The target is a PucR family transcriptional regulator from Actinomycetes.

Target sequence: MVRGVPDDALRRALDDLPHLMLRRGDDHYLLGPPALGPAVAAVPGVAAGMSRPFPPGESLRVAQREAAWAATHAAESGRGLVTYGDDTTGRWLPEDPATLTALVEYVLGKVLAYDEAHNSYLLASVRTWLEHNRHMREAATALHIHPNTLAYRLRRFSELSGRDLDSSAAFAEVWLAIRAARQLGLHN

Starting minibinder sequence: DSEELEDWLFSIFEQAYSLVADTDVTKEQLEAEGMKIMAQVLAAASRSKGSDRDTLLSVLGDFRNYFAYYAREIEAEDAAGVKHKRRYQ

The predicted pose of the binder on its target:
Amino acid sequence: MVRGVPDDALRRALDDLPHLMLRRGDDHYLLGPPALGPAVAAVPGVAAGMSRPFPPGESLRVAQREAAWAATHAAESGRGLVTYGDDTTGRWLPEDPATLTALVEYVLGKVLAYDEAHNSYLLASVRTWLEHNRHMREAATALHIHPNTLAYRLRRFSELSGRDLDSSAAFAEVWLAIRAARQLGLHN
Amino acid sequence: DSEELEDWLFSIFEQAYSLVADTDVTKEQLEAEGMKIMAQVLAAASRSKGSDRDTLLSVLGDFRNYFAYYAREIEAEDAAGVKHKRRYQ
């Protein structure tokens, strides 16, 4: 939900992004990809609220209420964009160390604990695989292991993290968490 | 009234979101189902007056761009073998 900006300014900011928009008085409700958030936040004087991601086939009314609550909070706090229930929100990677730590623990906590307890290299293996654009042979060569060993480590990582690396959403979460861990100086 | 229109529009938005979020949908299916959605909006606009009509025509334009964008994305994804999911804002 976007509040307090002219319709023309909002439409110009969103020109290159797919969106569905509904006006309700001075408020605008937008449905679209996550890139809408940063685009809206760049509009001067905006107070915007974003819902949590919602599954296809679910009612938009829950998401509408979340976005409206967050927009009220944005207006009251003087922030341009607030995400409902998100204490780790930033455009890409938060700069706050406590927030980065929460992201790392949420996504990688079990993997980190496993690697420490077993002297294993699951985190390093996934990081290297991502750095080599998911090319198994290149990543395995960089790790000095056989591709079958890398495949085992990727499967083990998925089991521990609960994230399917073939899923685009899970892949993005893992990628961001690994970047956050590096920013905090955390290693394998 | 305007609450009934809003409720109906949310239902239509839910249909459009479910369609574009379906990783199995083809470009042709998206275009065909998108046209059915747009026909409903156009029919509602033809029965409406004043600000309701203006709202429905604006929504119709949004749908045209929305479905055109995702049709191009599906074509590109099919070439690359990747599917994407979308989120509500």

All the structures and outcomes that follow are computed predictions, and none has been checked by experiment.

Round 1 makes the mutation Y17→V in helix 1 of the binder, where the tyrosine lies against target F54 and P56 and hydrogen bonds to the F54 backbone. The modelled interface holds steady, and the starting design remains the current lead. Valine meets target L31 and P56, while the binder shifts and its tail gains backbone hydrogen bonds to target G32 and F54. These gains may offset the loss of the ring.

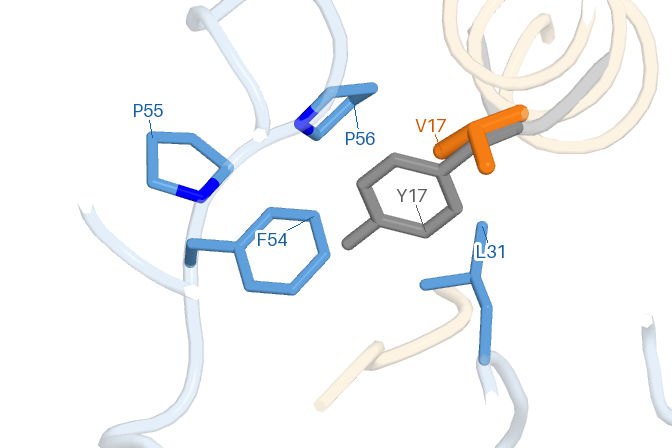
Binder Y17→V beside target L31, F54, P55 and P56, with the old side chain gray, the new one orange and target residues blue. Throughout, dashed lines are the polar contacts of just the one model drawn; the discussion ignores those that don't recur across predictions.

Round 2 tries V59→I in binder helix 3, at a valine that only grazes target M21. There is no real change in the modelled interface, so valine stays. Isoleucine brushes target M21 and L22, probably too lightly for an extra carbon to matter.

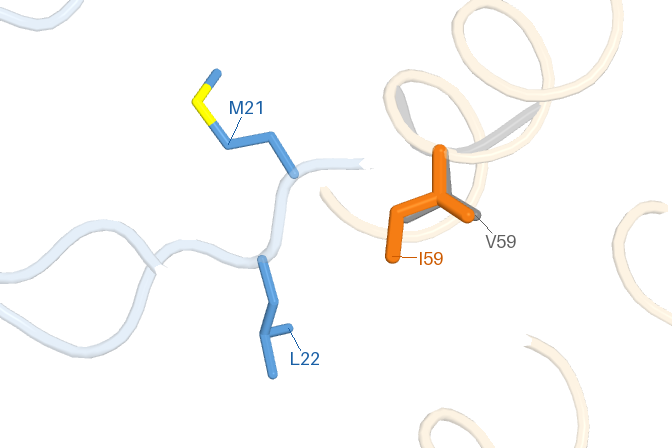
Binder V59→I near target M21 and L22.

In round 3, Y17→I again replaces the binder tyrosine that rests on target F54 and P56. The modelled interface comes out level with that of the current lead, which is retained. Isoleucine cannot hydrogen bond to the target backbone, but it contacts F54, P56 and L60 there. Nonpolar contact seems able to make up for the missing hydroxyl.

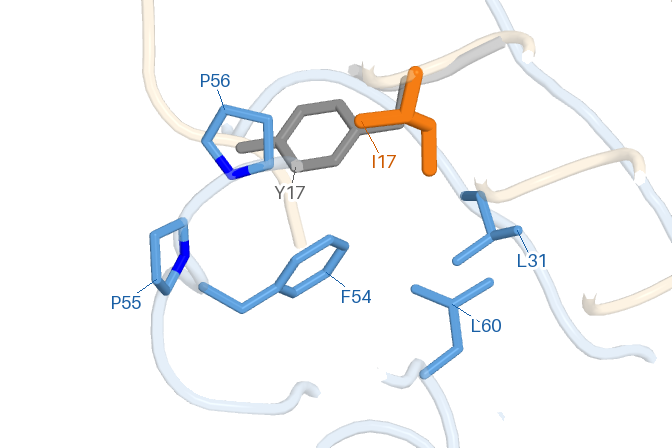
Binder Y17→I among target L31, F54, P55, P56 and L60.

Round 4 introduces F63→W in helix 3, where the binder's phenylalanine leans on target L20. The modelled interface deteriorates, and the mutation is dropped. Tryptophan still reaches L20, but the binder moves, losing the salt bridge from its D7 to target R61 and the hydrogen bond from its Y17 to target F54. The larger ring probably needs more room than this spot offers, so its effects spread to the other helix.

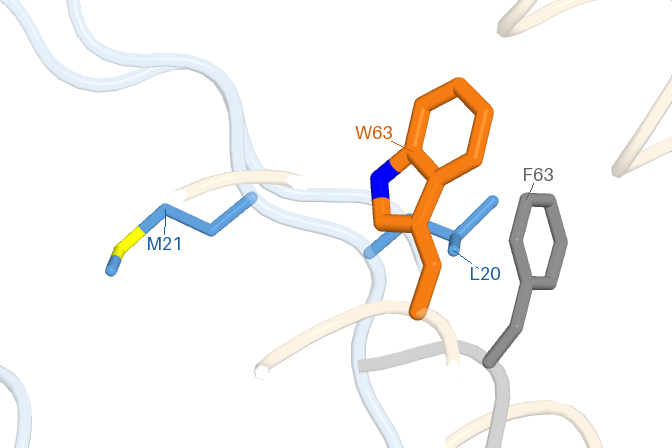
Binder F63→W next to target L20 and M21.

Round 5 pairs L9→I in helix 1 with Q89→I at the binder's tail. The leucine has only glancing contact with target L22, while the glutamine lies against target L36 and M50. With both mutations the modelled interface improves, making this the current lead. Binder I9 remains at the fringe of L22, and binder I89 contacts target P34, M50 and P53, with a main-chain hydrogen bond to target G32. The visible change is mostly in the tail, but this round alone cannot say which mutation helps.

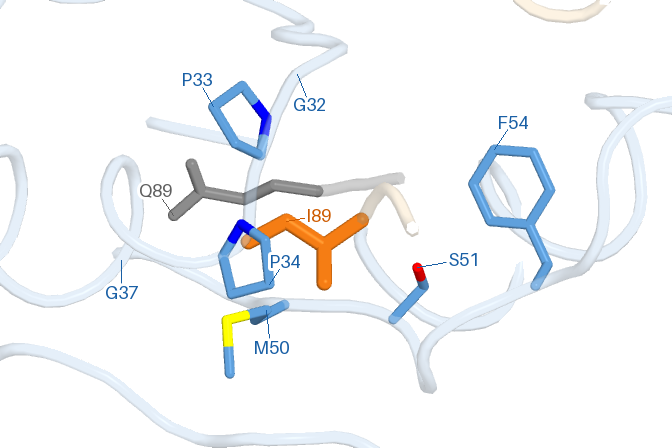
Binder Q89→I with target residues including G32, P34 and M50.

Round 6 tests Y17→N. In the current lead, this binder tyrosine covers target F54, P55 and P56 and hydrogen bonds to the F54 backbone. The result is a deterioration of the modelled interface, so tyrosine is kept. Asparagine touches only target L31. Since valine and isoleucine are tolerated here, the likely problem is that a small polar side chain cannot supply the nonpolar surface this proline-rich loop favors.

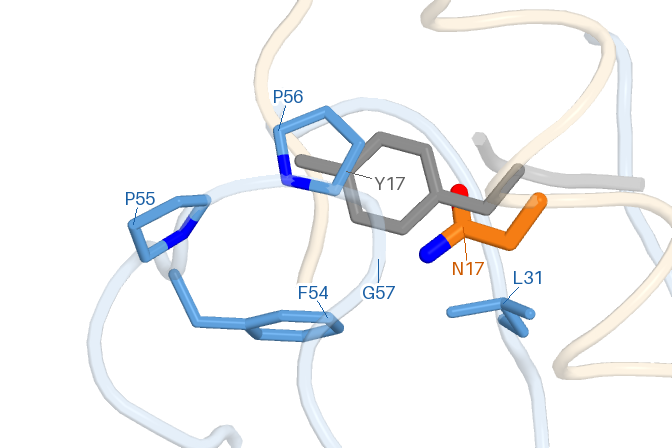
Binder Y17→N beside target L31 and the loop from F54 to G57.

Round 7 applies I89→Q, restoring the binder's original last residue in place of the isoleucine that contacts target G32, P34, M50 and P53. The modelled interface improves, and the variant becomes the current lead. Glutamine now settles by target L31 and G32, and its backbone hydrogen bonds to that of target F54. This design differs from the start only by L9→I, so the net gain belongs to that mutation, although its faint contact with the target does not explain why.

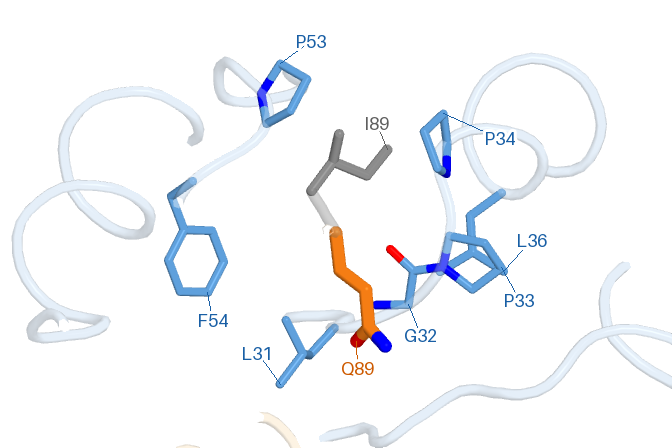
Binder I89→Q with target residues including L31, G32, P34 and F54.

Round 8 makes Q89→R, replacing the binder glutamine that sits by target L31 and G32 and pairs with the F54 backbone. Here the modelled interface deteriorates, and glutamine stays. Arginine contacts only target M50, and the backbone pairing is gone. Its long, charged side chain may draw the tail into a less useful position.

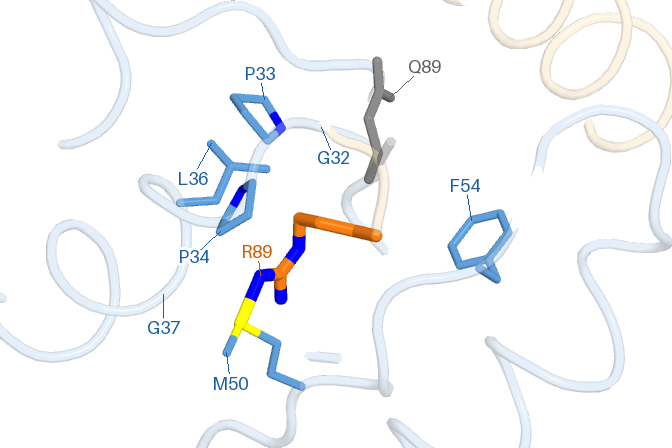
Binder Q89→R with target residues including G32, M50 and F54.

Round 9 turns to D62→N in helix 3. The binder's aspartate forms a salt bridge with target R11, touches target L20 and hydrogen bonds to the backbone of target M21. The modelled interface is essentially unchanged, and the current lead keeps aspartate. Asparagine gives up the salt bridge but preserves the hydrogen bond while contacting L20 and M21. This suggests that size and hydrogen bonding matter more here than charge.

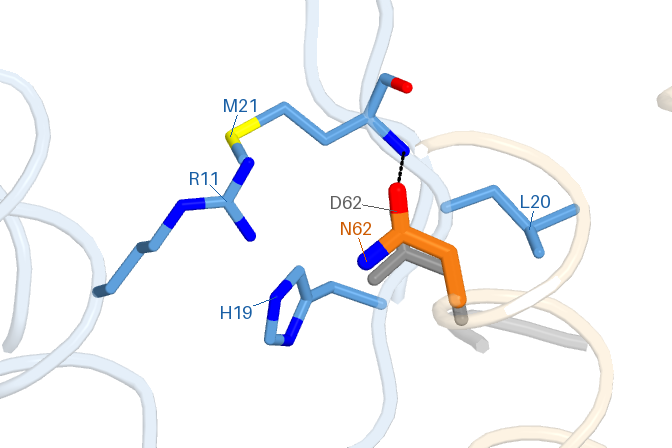
Binder D62→N near target R11, H19, L20 and M21.

Round 10 puts D62→F at the same binder position, replacing the aspartate that engages target R11, L20 and M21. The modelled interface deteriorates sharply, and the mutation is discarded. No reliable arrangement of the complex emerges, so the new contacts cannot be described. Plausibly, a bulky ring with no hydrogen-bonding group fits poorly against the target backbone that both aspartate and asparagine can satisfy.

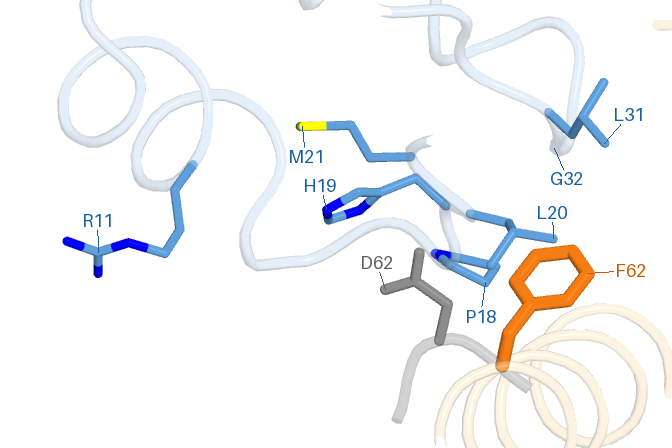
Binder D62→F with target residues including R11, L20 and M21.

Round 11 combines F10→Q and Y69→M. Binder F10 nestles among target L22, L60, R61 and Q64, while binder Y69 rests on target P18. A large deterioration of the modelled interface follows, and neither mutation is adopted. Glutamine offers just a hydrogen bond to Q64, and methionine lies along target D16, L17 and P18. Losing the broad nonpolar contact of F10 looks costly, though the pair does not separate the two effects.

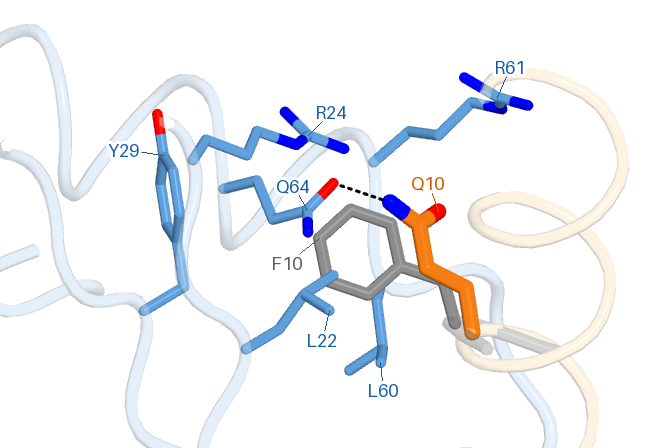
Binder F10→Q with target residues including L22, L60, R61 and Q64.

Round 12 takes Y69→M alone, removing the binder ring that rests on target P18. The modelled interface deteriorates, though less than with the pair, and tyrosine stays. Methionine again spans target D16, L17 and P18, so touching more residues is not necessarily an advantage. A flat aromatic face probably suits proline better than a flexible chain does. The comparison also implies that F10→Q does harm of its own in round 11.

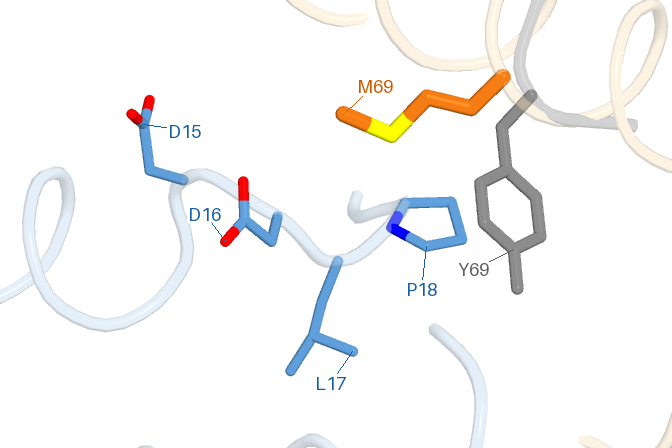
Binder Y69→M alongside target D15, D16, L17 and P18.

In round 13, Y66→F removes the hydroxyl from a binder tyrosine lying across target P18, H19 and L20. The modelled interface deteriorates, leaving the current lead in place. Phenylalanine touches the same target residues, so the contacts do not account for the result.

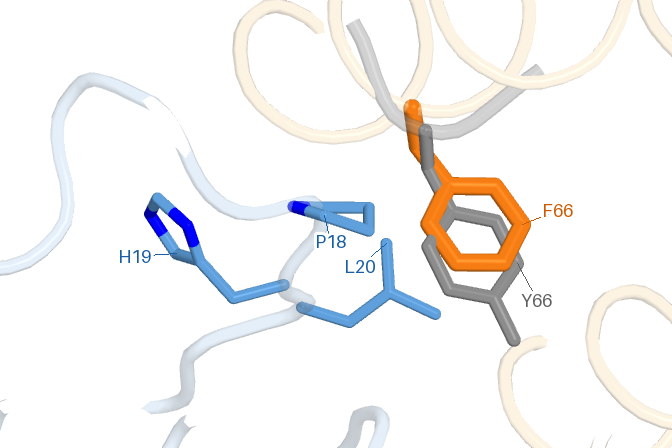
Binder Y66→F against target P18, H19 and L20.

Round 14 tries F63→L, at the binder phenylalanine that leans on target L20. This improves the modelled interface, and the mutation joins the current lead. Leucine keeps the L20 contact, and elsewhere binder Y88 picks up target P56. Taken with the tryptophan result, this suggests that a smaller nonpolar side chain lets helix 3 sit more comfortably on the target.

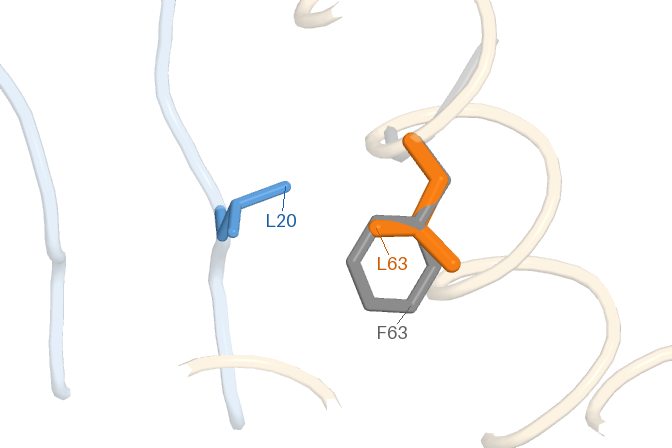
Binder F63→L next to target L20.

Round 15 changes two glutamates in binder helix 1, with E6→R and E14→H. E6 touches target L22 and forms salt bridges with target R24 and R61, while E14 lies against target S59 and L60 and hydrogen bonds to the L60 backbone. The modelled interface deteriorates severely, so both glutamates stay. Arginine still reaches L22 and R24 but brings positive charges together, and histidine bonds to the backbone of target P56 instead of L60. Binder D7 also loses its salt bridge to target R61. Charge repulsion and the displaced hydrogen bond may both contribute.

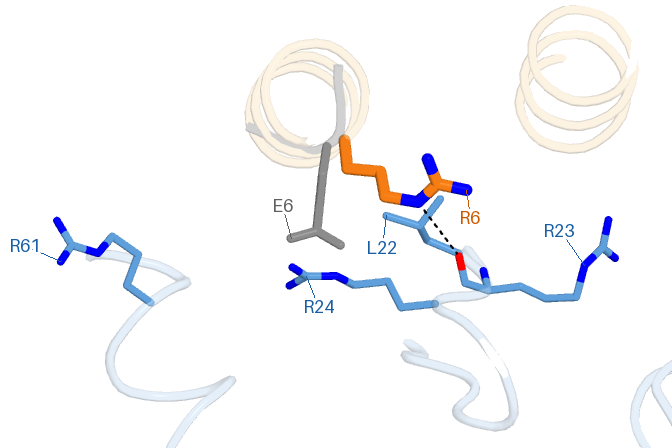
Binder E6→R near target L22, R23, R24 and R61.

Round 16 brings V59→G and L63→K into binder helix 3, where the valine skims target M21 and the leucine contacts target L20. Together they cause a steep deterioration of the modelled interface and are set aside. Glycine and lysine keep those same neighbors, but binder S58 loses its hydrogen bond to target R11, and binder D62 lets go of target L20 and M21. Glycine may loosen the helix, and lysine places a charge against a nonpolar residue. Either could be responsible.

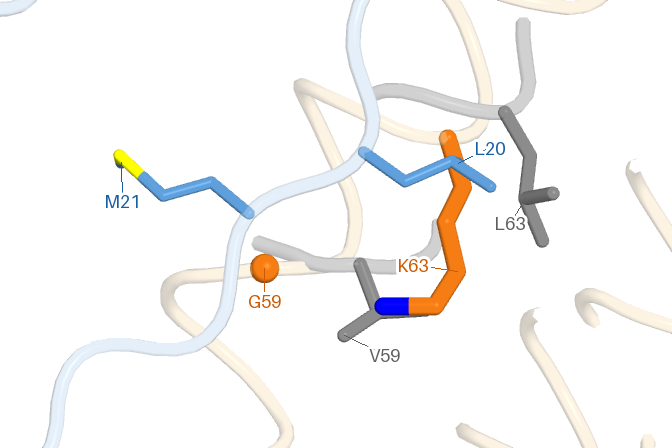
Binder L63→K and V59→G beside target L20 and M21.

Round 17 makes S18→A, at a binder serine that hydrogen bonds to the backbone of target G57. The modelled interface neither improves nor deteriorates appreciably, and serine is retained. Alanine loses the bond and only just reaches target P56. The bond probably adds little, perhaps because water can serve the same backbone group.

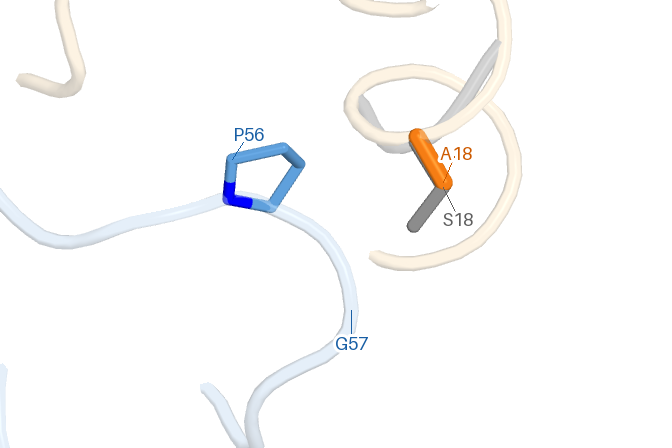
Binder S18→A near target P56 and G57, with the old binder laid onto the new pose.

Round 18 couples E14→L with Y69→W. Binder E14 contacts target S59 and L60 and bonds to the L60 backbone, and binder Y69 sits on target P18. The modelled interface deteriorates greatly, and the current lead stands. Leucine touches L60 without the hydrogen bond, tryptophan stays on P18, and binder F13 loses contact with target L60. The missing bond is a plausible cause, as in round 15, but E14 is never changed alone and the larger ring at 69 may share the blame.

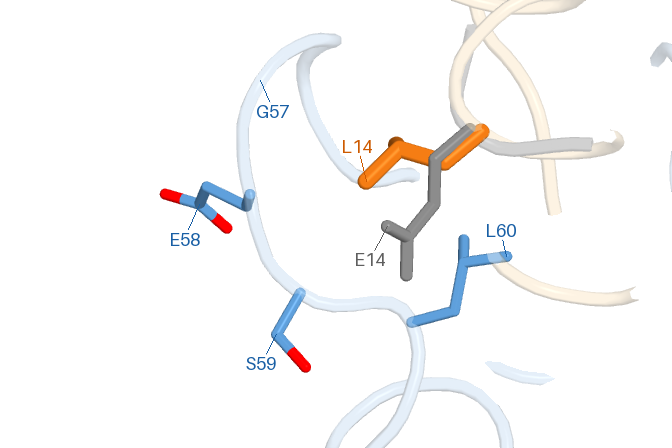
Binder E14→L beside target G57, E58, S59 and L60.

The best design overall is the lead from round 14, which carries L9→I and F63→L. Its modelled interface is greatly improved over the start and is predicted with confidence.

Final sequence: DSEELEDWIFSIFEQAYSLVADTDVTKEQLEAEGMKIMAQVLAAASRSKGSDRDTLLSVLGDLRNYFAYYAREIEAEDAAGVKHKRRYQ

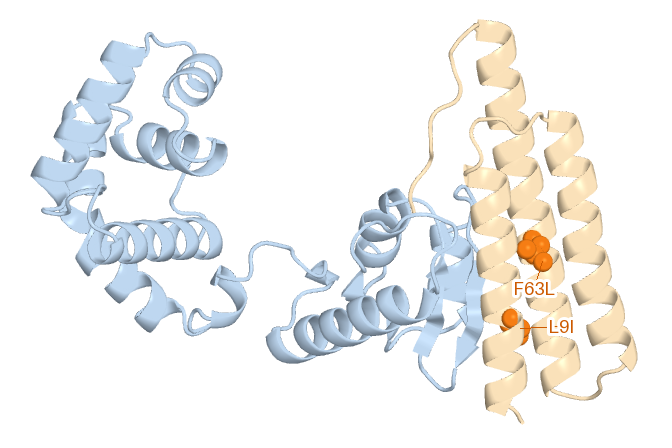
The whole final complex, with the target pale blue, the binder pale orange and the side chains that differ from the start as orange spheres.

Against this target, the predictions favor a binder whose helices 1 and 3 cover the nonpolar surface around target L20, L22 and L60. Binder F10 and F13 supply broad aromatic contact there, and glutamine at 10 appears costly. Binder position 63 does best with leucine among the residues tried, and position 9 favors isoleucine over leucine. The target's prolines call for nonpolar partners too: binder position 17 accepts tyrosine, valine or isoleucine near target P56, while tyrosine is preferred at binder 66 and 69 around target P18.

Around this core, the predictions favor a small hydrogen-bonding residue, aspartate or asparagine, at binder 62 to meet the backbone of target M21. They also support keeping binder E6 and D7 opposite the target's R24 and R61 patch, and binder E14 at the backbone of target L60, though that evidence comes from contacts and paired mutations. Glutamine is the preferred residue at binder 89, while binder 18 and 59 tolerate conservative changes. The binder substitutions to avoid are tryptophan at 63, phenylalanine at 62, asparagine at 17 and arginine at 89, along with, less certainly, positive charge at 6 or 63 and glycine at 59.